The target is a DUF4440 domain-containing protein from Actinomycetota. Its binding site combines a patch of strands, a neighbouring helical stretch and a loop rich in glycine and proline.

Target sequence: MDDQRALRDLVSAADRHQSDVDEFVALHHRDAVVVNIAGRRVLGRDALRDAMTAALRSPLANVFTRLEVEDIRLVGPDVALVSCAKHVTDERAGGPALPTTGSLTFTAVREPDGWKIALAQTTPVG

The starting design is a 90-residue minibinder: GPMTYEERAAYARAKSPNARVVDNVPPGPKEAEARLKELADEAKPGQEVWIITYFPRRVRAAAAPYFEFLELVRGEGFFAPDLVNFRRRA

Predicted starting complex, target first:
């Protein structure tokens, strides 16, 4: 499979599974790091699972994102940088305001069963 | 679990019974300043305002022309919002 296609499929899967904890977390390396649009950080796939589970029990379950791939570059045979525009749709009844857009960068690493997200970092735009 | 909006509002009311509690400051710098100006125009001098936000530094910067910063209460957890307290300048 072409690496460009595989990495686009990884991003598409992240979009598709954003409300499915098991499927979303499985896209990540065991030691993945996530920095959210508010600058908060989780360290490791298990911590990401816990944070996502808590968020889906809160009004944040009604906040949705859509990712648009802007660039993919391989920086080694098993390492890629994937740049995305992140679009936020807030369907909550209320709650603190969120940006509608962000710049999301993935660092993806190749594992035996496919590409995995090792770092996901969102910078707010606006 | 994560602190709710009601828990944040209850904290603010306990400390400042007459304070306004707001969670709709936009995240963009210009829009946030415009919103803080609206809040300042609606507030009497000395009135406290508590803002629930994911972006306390942006809110604090936007508030500075109109409000004295009093307190930041950090939320706990990856998704918890913060609570920032201000007083309307004279």
């Amino acid at each position: 499979m072409d690496d460009q296609r595989a990495l686009r499929d990884l991003v598409s899967a992240a979009d598709r599974h954003q409300s499915d904890v098991d499927e979303f977390v499985a896209l990540h390396h065991r030691d993945a790091v996530v920095v959210n649009i508010a600058g908060r950080r989780v360290l490791g796939r298990d911590a990401l699972r816990d944070a996502m589970t808590a968020a889906l029990r809160s009004p944040l379950a009604n906040v949705f994102t859509r990712l648009e791939v802007e660039d993919i570059r391989l920086v080694g045979p098993d390492v890629a940088l994937v740049s995305c525009a992140k679009h936020v749709t807030d369907e909550r009844a209320g709650g603190p305001a969120l940006p509608t857009t962000g710049s999301l960068t993935f660092t993806a690493v190749r594992e035996p069963d496919g590409w995995k997200i090792a770092l996901a970092q969102t910078t707010p735009v606006g | 679990g994560p602190m709710t909006y009601e828990e944040r509002a209850a904290y603010a009311r306990a400390k400042s019974p007459n304070a306004r509690v707001v969670d709709n400051v936009p995240p963009g710098p210009k829009e946030a300043e415009a919103r803080l100006k609206e809040l300042a125009d609606e507030a009497k001098p000395g009135q406290e305002v508590w803002i629930i936000t994911y972006f306390p530094r942006r809110v604090r910067a936007a508030a500075a022309p109109y409000f004295e910063f009093l307190e930041l209460v950090r939320g706990e957890g990856f998704f918890a919002p913060d609570l920032v307290n201000f007083r309307r300048r004279a």

Every structure and every change in binding here is computed, not measured.

At the start, binder F78 and F79 lie against the target's strands and helices, while binder Y54 and F55 reach the target loop around P96 to P99. Target R40 forms hydrogen bonds with the binder backbone and a salt bridge with binder D82. Each mutant is made from, and compared with, the best design so far, called the parent sequence. Residues belong to the binder unless marked as the target's.

Mutant P27I is predicted to enhance affinity. In this binder loop, proline touches only target P99, whereas isoleucine lies along target A97, L98 and P99. A branched hydrocarbon probably covers this nonpolar stretch more fully. P27I enters the parent sequence.

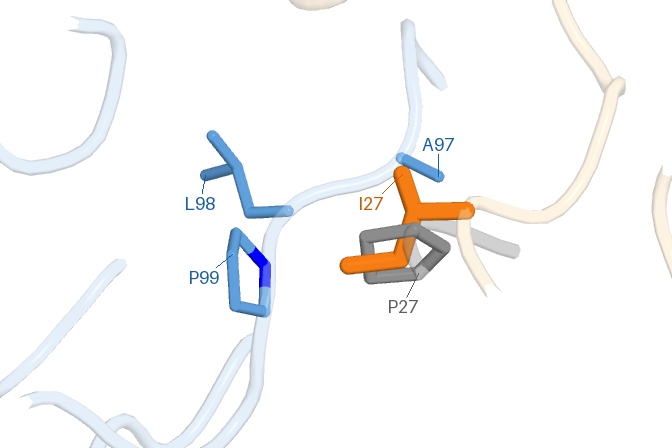
P27I beside target A97, L98 and P99, with the old side chain gray, the new one orange and target residues blue. These views use one predicted model apiece and draw its polar contacts as dashes; the text counts only contacts that most of the models share.

All told, the I52L and F78W mutant is expected to bind no differently. On its strand, L52 slips to the edge of contact with target P96. W78 keeps the phenylalanine's partners and adds target V35. The replacements may be neutral or may cancel, and neither is kept.

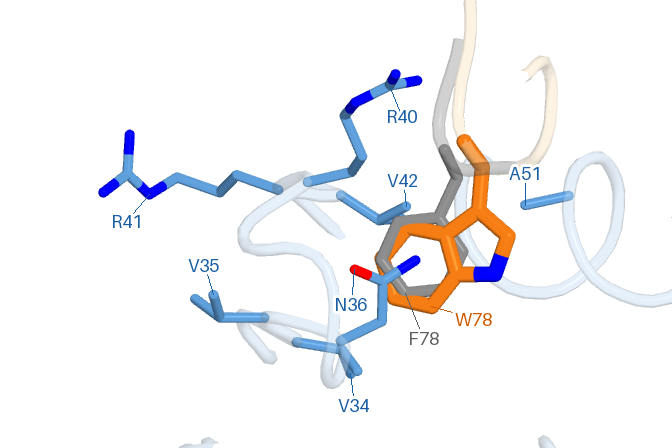
F78W among target V34, V35, N36, R40, R41, V42 and A51.

If F78W is applied together with A80I, predicted binding goes up. W78 meets the same target residues as F78, and I80 retains alanine's backbone hydrogen bond to target R40. Between them, F79 shifts from target A51 toward A54 and S58 of the target. The loop may sit better as a whole, but neither replacement can be credited alone. Both are carried forward.

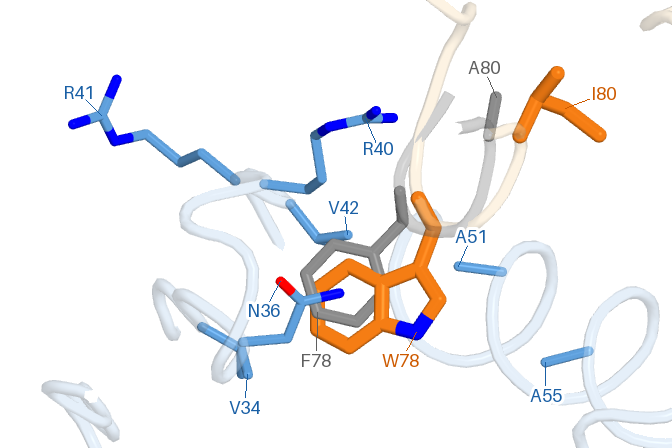
F78W and A80I with target V34, N36, R40, V42, A51 and A55.

The I52L mutant binds about as well as the parent sequence in the model. Either side chain only grazes target P96, so moving the branch point probably matters little to the interface. I52 stays.

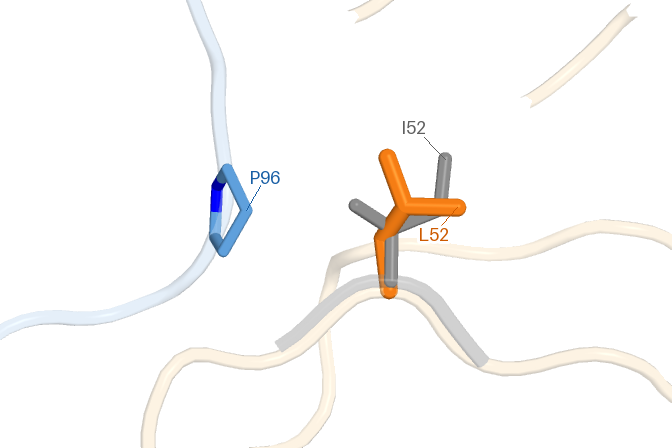
I52L next to target P96.

Mutant I27K is predicted to lower affinity sharply. Isoleucine rests on target A97, L98 and P99, but the lysine mutant cannot be placed reliably, so its contacts are unknown. A plausible reading is that this nonpolar stretch offers a charge nothing in return for shedding its water.

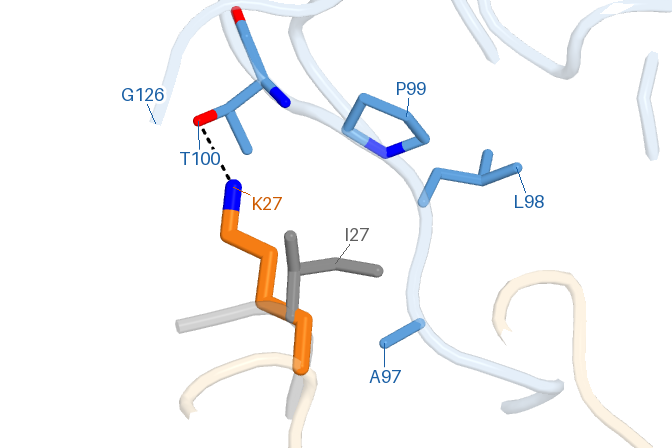
I27K near target A97, L98, P99 and T100.

Taken together, Y54D and W78F give much weaker computed binding. The loop residue Y54 lies against target A38, P96 and L98. Aspartate loses the latter two, although it gains a salt bridge to target R40. F78 keeps tryptophan's partners, while G77 loses its backbone bond to target R40. A new salt bridge, then, does not guarantee a better design.

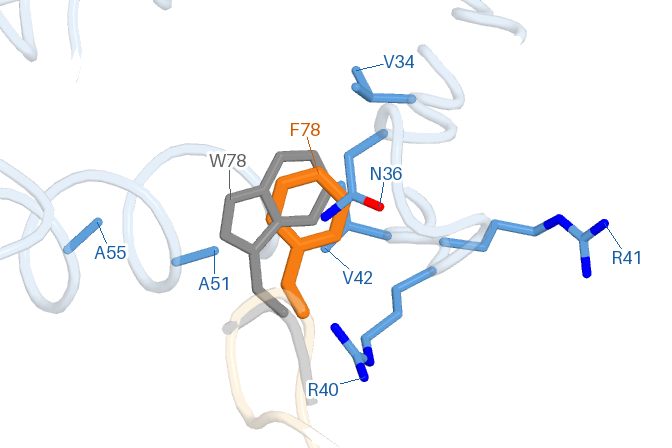
W78F among target V34, N36, R40, V42 and A51.

If I27P restores the original proline, predicted binding drops steeply. Proline now touches the same target residues as isoleucine, A97, L98 and P99, so the contacts do not explain the loss. Closeness of fit or proline's constraint on the backbone may be responsible.

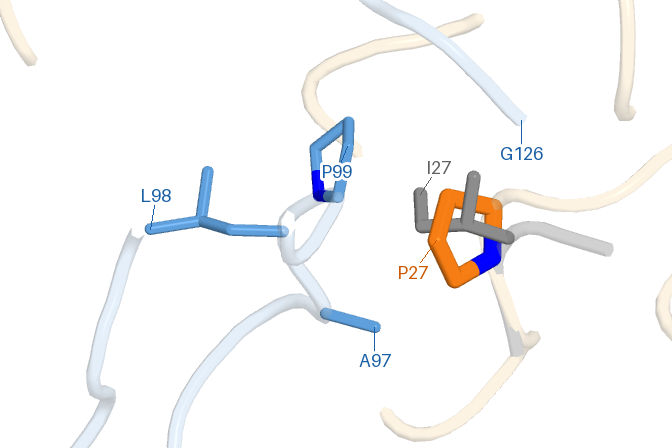
I27P alongside target A97, L98 and P99.

The Y54H and R58Y mutant is expected to bind far worse. Histidine keeps tyrosine's target partners, but with a smaller, more polar ring. On a binder helix, Y58 gives up arginine's hydrogen bond to the backbone of target G126 and finds no lasting contact in exchange. Either replacement could account for the loss.

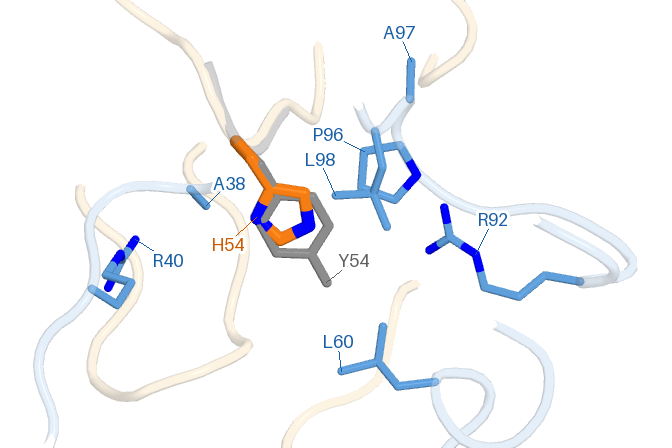
Y54H with target A38, R40, P96 and L98.

Mutant V25Y with Y54F is computed to lower affinity. Valine only brushes target A97, whereas Y25 bonds to it backbone to backbone. F54 still meets target A38, P96 and L98. Elsewhere, I27 loses target A97, and F79 loses target A54 and A55. The cost may lie in these shifts or in the missing hydroxyl at position 54.

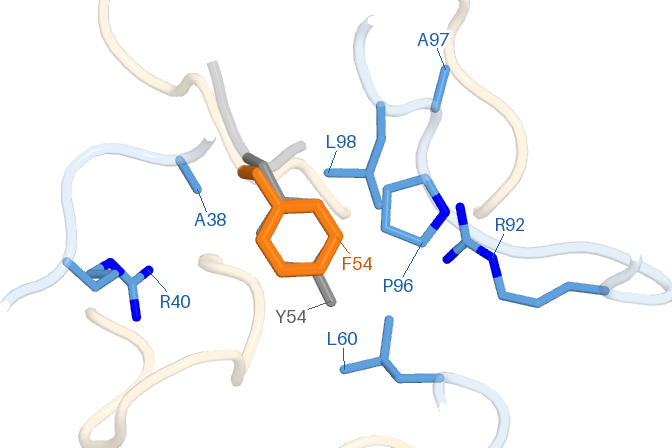
Y54F near target A38, P96, A97 and L98.

Overall, the W78K and I80E mutant binds much more weakly in the prediction. Lysine still reaches target R40, V42 and A51, but leaves target V34 and N36, and the backbone bond to the latter goes too. E80 keeps its backbone bond to target R40 without forming a salt bridge. A slim, charged chain is probably a poor substitute for a broad ring, though the glutamate may also contribute.

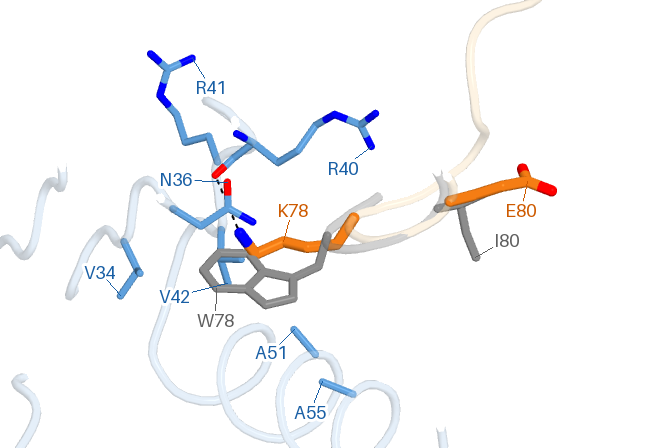
W78K and I80E with target V34, N36, R40, V42 and A51.

If Y54Q and R58K are applied, modelled binding falls a long way. Lysine preserves the hydrogen bond to the backbone of target G126, while glutamine keeps target A38 but abandons target P96 and L98. This points toward position 54, without clearing K58.

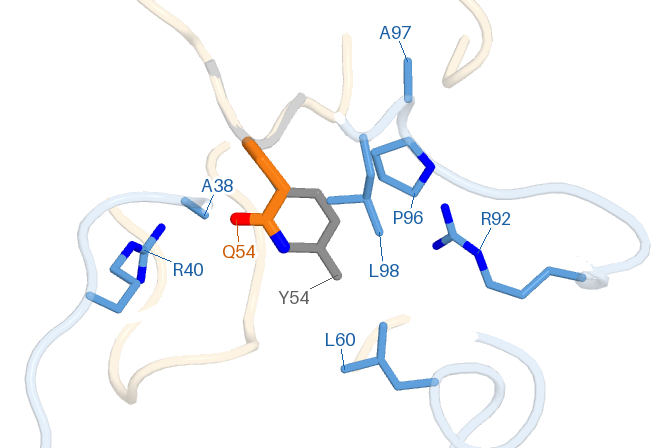
Y54Q beside target A38, P96 and L98.

The D23M and D82L mutant is predicted to bind worse. Methionine extends the contact with target G95 to target P96. Leucine, on a binder strand, still touches target R40 but cannot form aspartate's salt bridge, and G77 also loses its bond to that arginine. The added packing seems too little to repay the lost polar interactions.

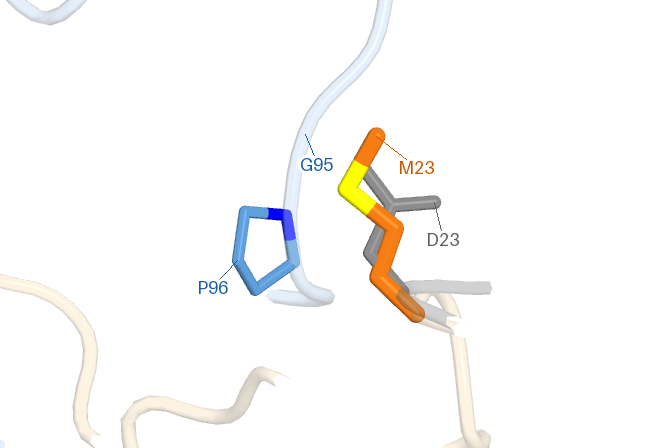
D23M next to target G95 and P96.

Mutant Y54Q with G75E is modelled as strongly affinity-lowering. Glutamine touches target A38 and L98 this time, but again misses target P96. E75 gains a backbone bond to target R40, which glycine hardly reaches, while W78 loses its backbone bond to target N36. Both mutants containing Q54 fare badly, which strengthens the suspicion that the tyrosine matters.

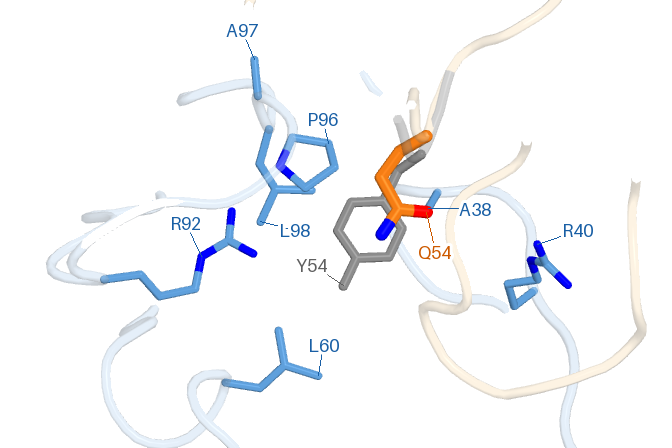
Y54Q among target A38, R40, P96 and L98.

All told, the F55W mutant is expected to bind much more weakly. Both rings touch target A38 and P99 from this binder loop, so the larger one finds no new partner, and R58 loses its bond to target G126. The extra bulk may disturb its surroundings.

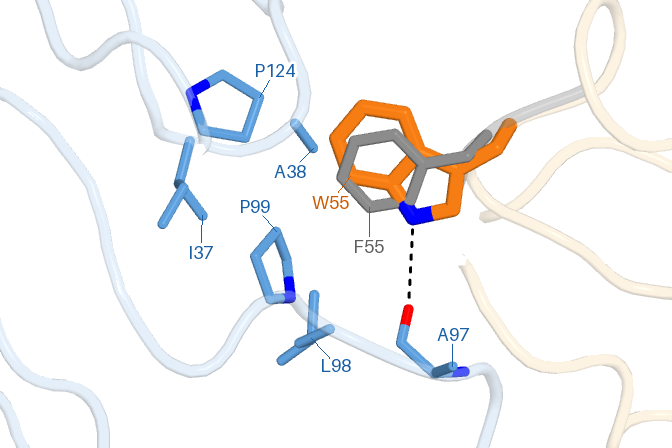
F55W with target I37, A38, L98, P99 and P124.

If D23Q and F79V are applied, predicted binding rises. Glutamine rests on target G95 just as aspartate does. Valine keeps target A54, A55 and S58 but no longer reaches target L60. Nearby, Y5 gains target P59, F55 gains target I37, and Y54 trades target A38 for target R40, although W78 loses its backbone bond to target N36. A smaller residue at 79 may let the binder settle differently, or removing the charge at 23 may help. Both replacements join the parent sequence.

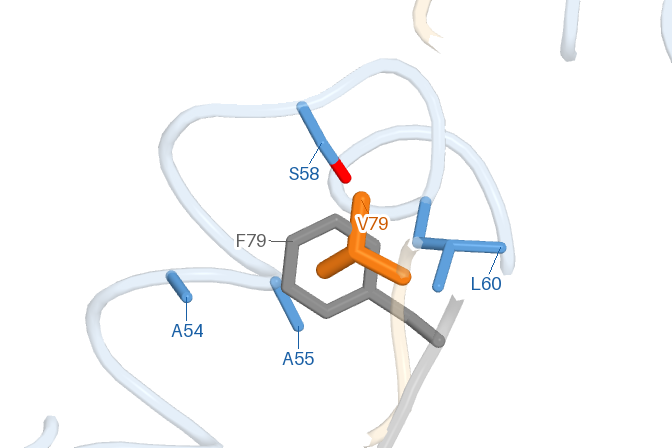
F79V near target A54, A55, S58 and L60.

The Y5S and Y54M mutant binds worse in the model. From the binder's first helix, Y5 lies against target P59, G94, G95 and P96 and hydrogen-bonds to the backbone of target G94. Serine scarcely reaches the target. Methionine at 54 gains target A38 but loses target L98. Removing either ring could weaken the hold on this target loop.

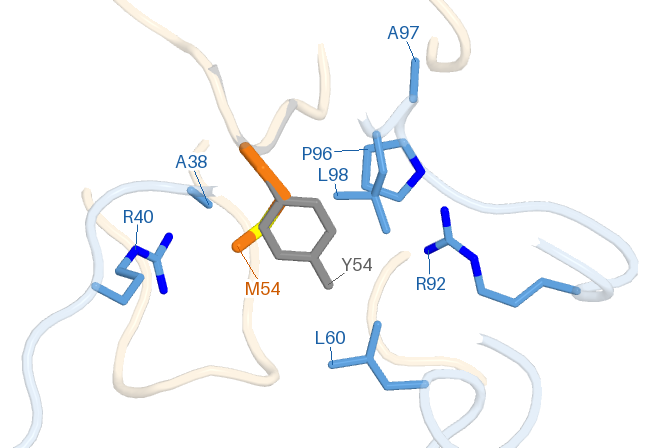
Y54M beside target A38, R40, P96 and L98.

Mutant I27V with I52T is predicted to reduce affinity. Valine retains target A97, L98 and P99, and threonine makes fuller contact with target P96 than isoleucine does, so the local contacts give no clear reason. However, Y5 loses its packing against target P59, G95 and P96, suggesting an indirect cost.

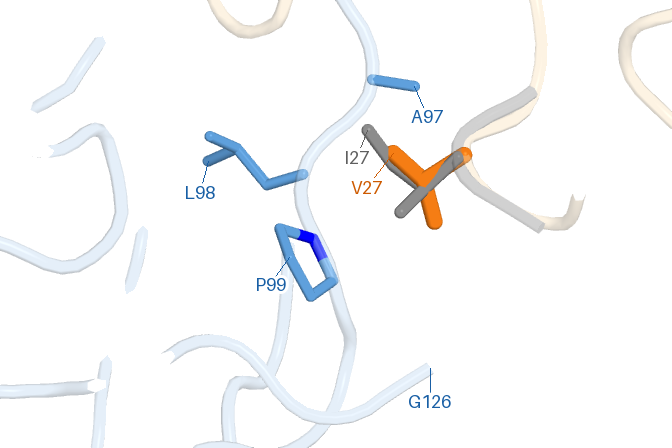
I27V alongside target A97, L98 and P99.

In combination, Y54H and E76D give far weaker computed binding. Histidine holds target P96 and L98 but loses target R40, and the shorter acid at 76 gives up a faint contact with the same arginine. W78 also shifts, losing target V34 and L48 and moving its hydrogen bond from the backbone of target R40 to that of target A51. As before, H54 accompanies a large loss without being isolated as its cause.

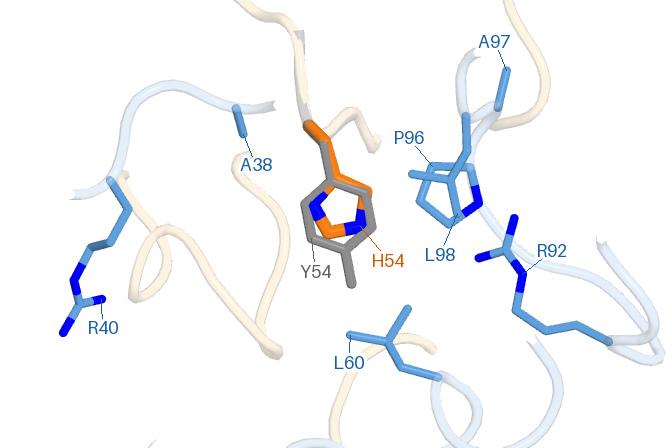
Y54H near target R40, P96 and L98.

If D82W is applied, predicted binding goes down sharply. The salt bridge to target R40 disappears, and tryptophan makes only glancing contact in its place. Y54 loses its packing on that arginine, and W78 its bond to the arginine's backbone. D82 probably helps hold target R40 where its other partners can use it.

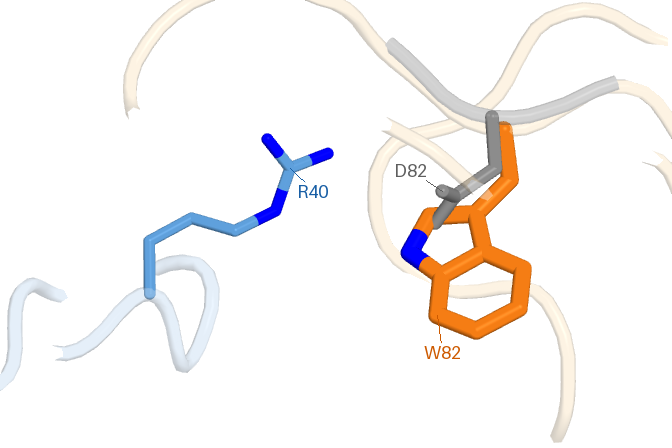
D82W next to target R40.

The best design overall is the parent sequence carrying D23Q, P27I, F78W, F79V and A80I, and it is predicted to bind far better than the starting design.

Final sequence: GPMTYEERAAYARAKSPNARVVQNVPIGPKEAEARLKELADEAKPGQEVWIITYFPRRVRAAAAPYFEFLELVRGEGWVIPDLVNFRRRA

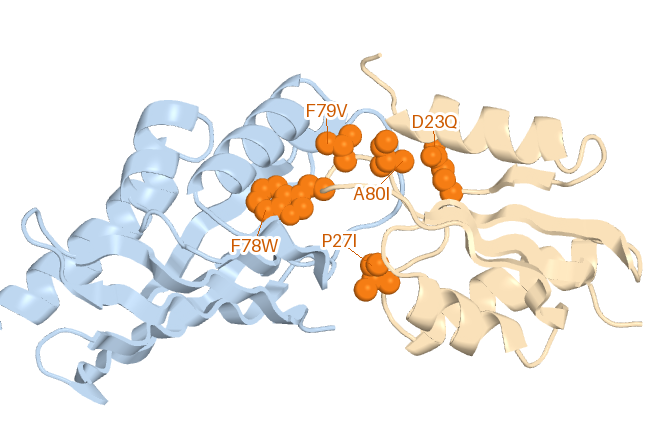
The final complex, with the target pale blue, the binder pale orange and the side chains that differ from the start as orange spheres.

The predictions favor a binder that covers the target loop from G94 to P99 with aromatic and nonpolar side chains. Isoleucine at 27 has the most direct support, outperforming both proline and lysine. Position 55 prefers phenylalanine to the bulkier tryptophan. Tyrosine appears best kept at 54, where every mutant fares worse, and perhaps at 5, although these positions are only ever changed alongside another.

Over the target's strands and helices, the predictions favor a broad aromatic ring at 78 followed by nonpolar residues, with W78, V79 and I80 the best combination seen, accompanied by Q23 at the target loop. Target R40 is best served by aspartate at 82 and backbone hydrogen bonds from G77 and I80, while R58 supplies a hydrogen bond to target G126. Position 52 tolerates either isoleucine or leucine.

The changes to avoid, on this computed evidence, are lysine or proline at 27, charges at 78 and 80 together, extra bulk at 55, loss of the tyrosine at 54 and a hydrophobic residue in place of the acid at 82.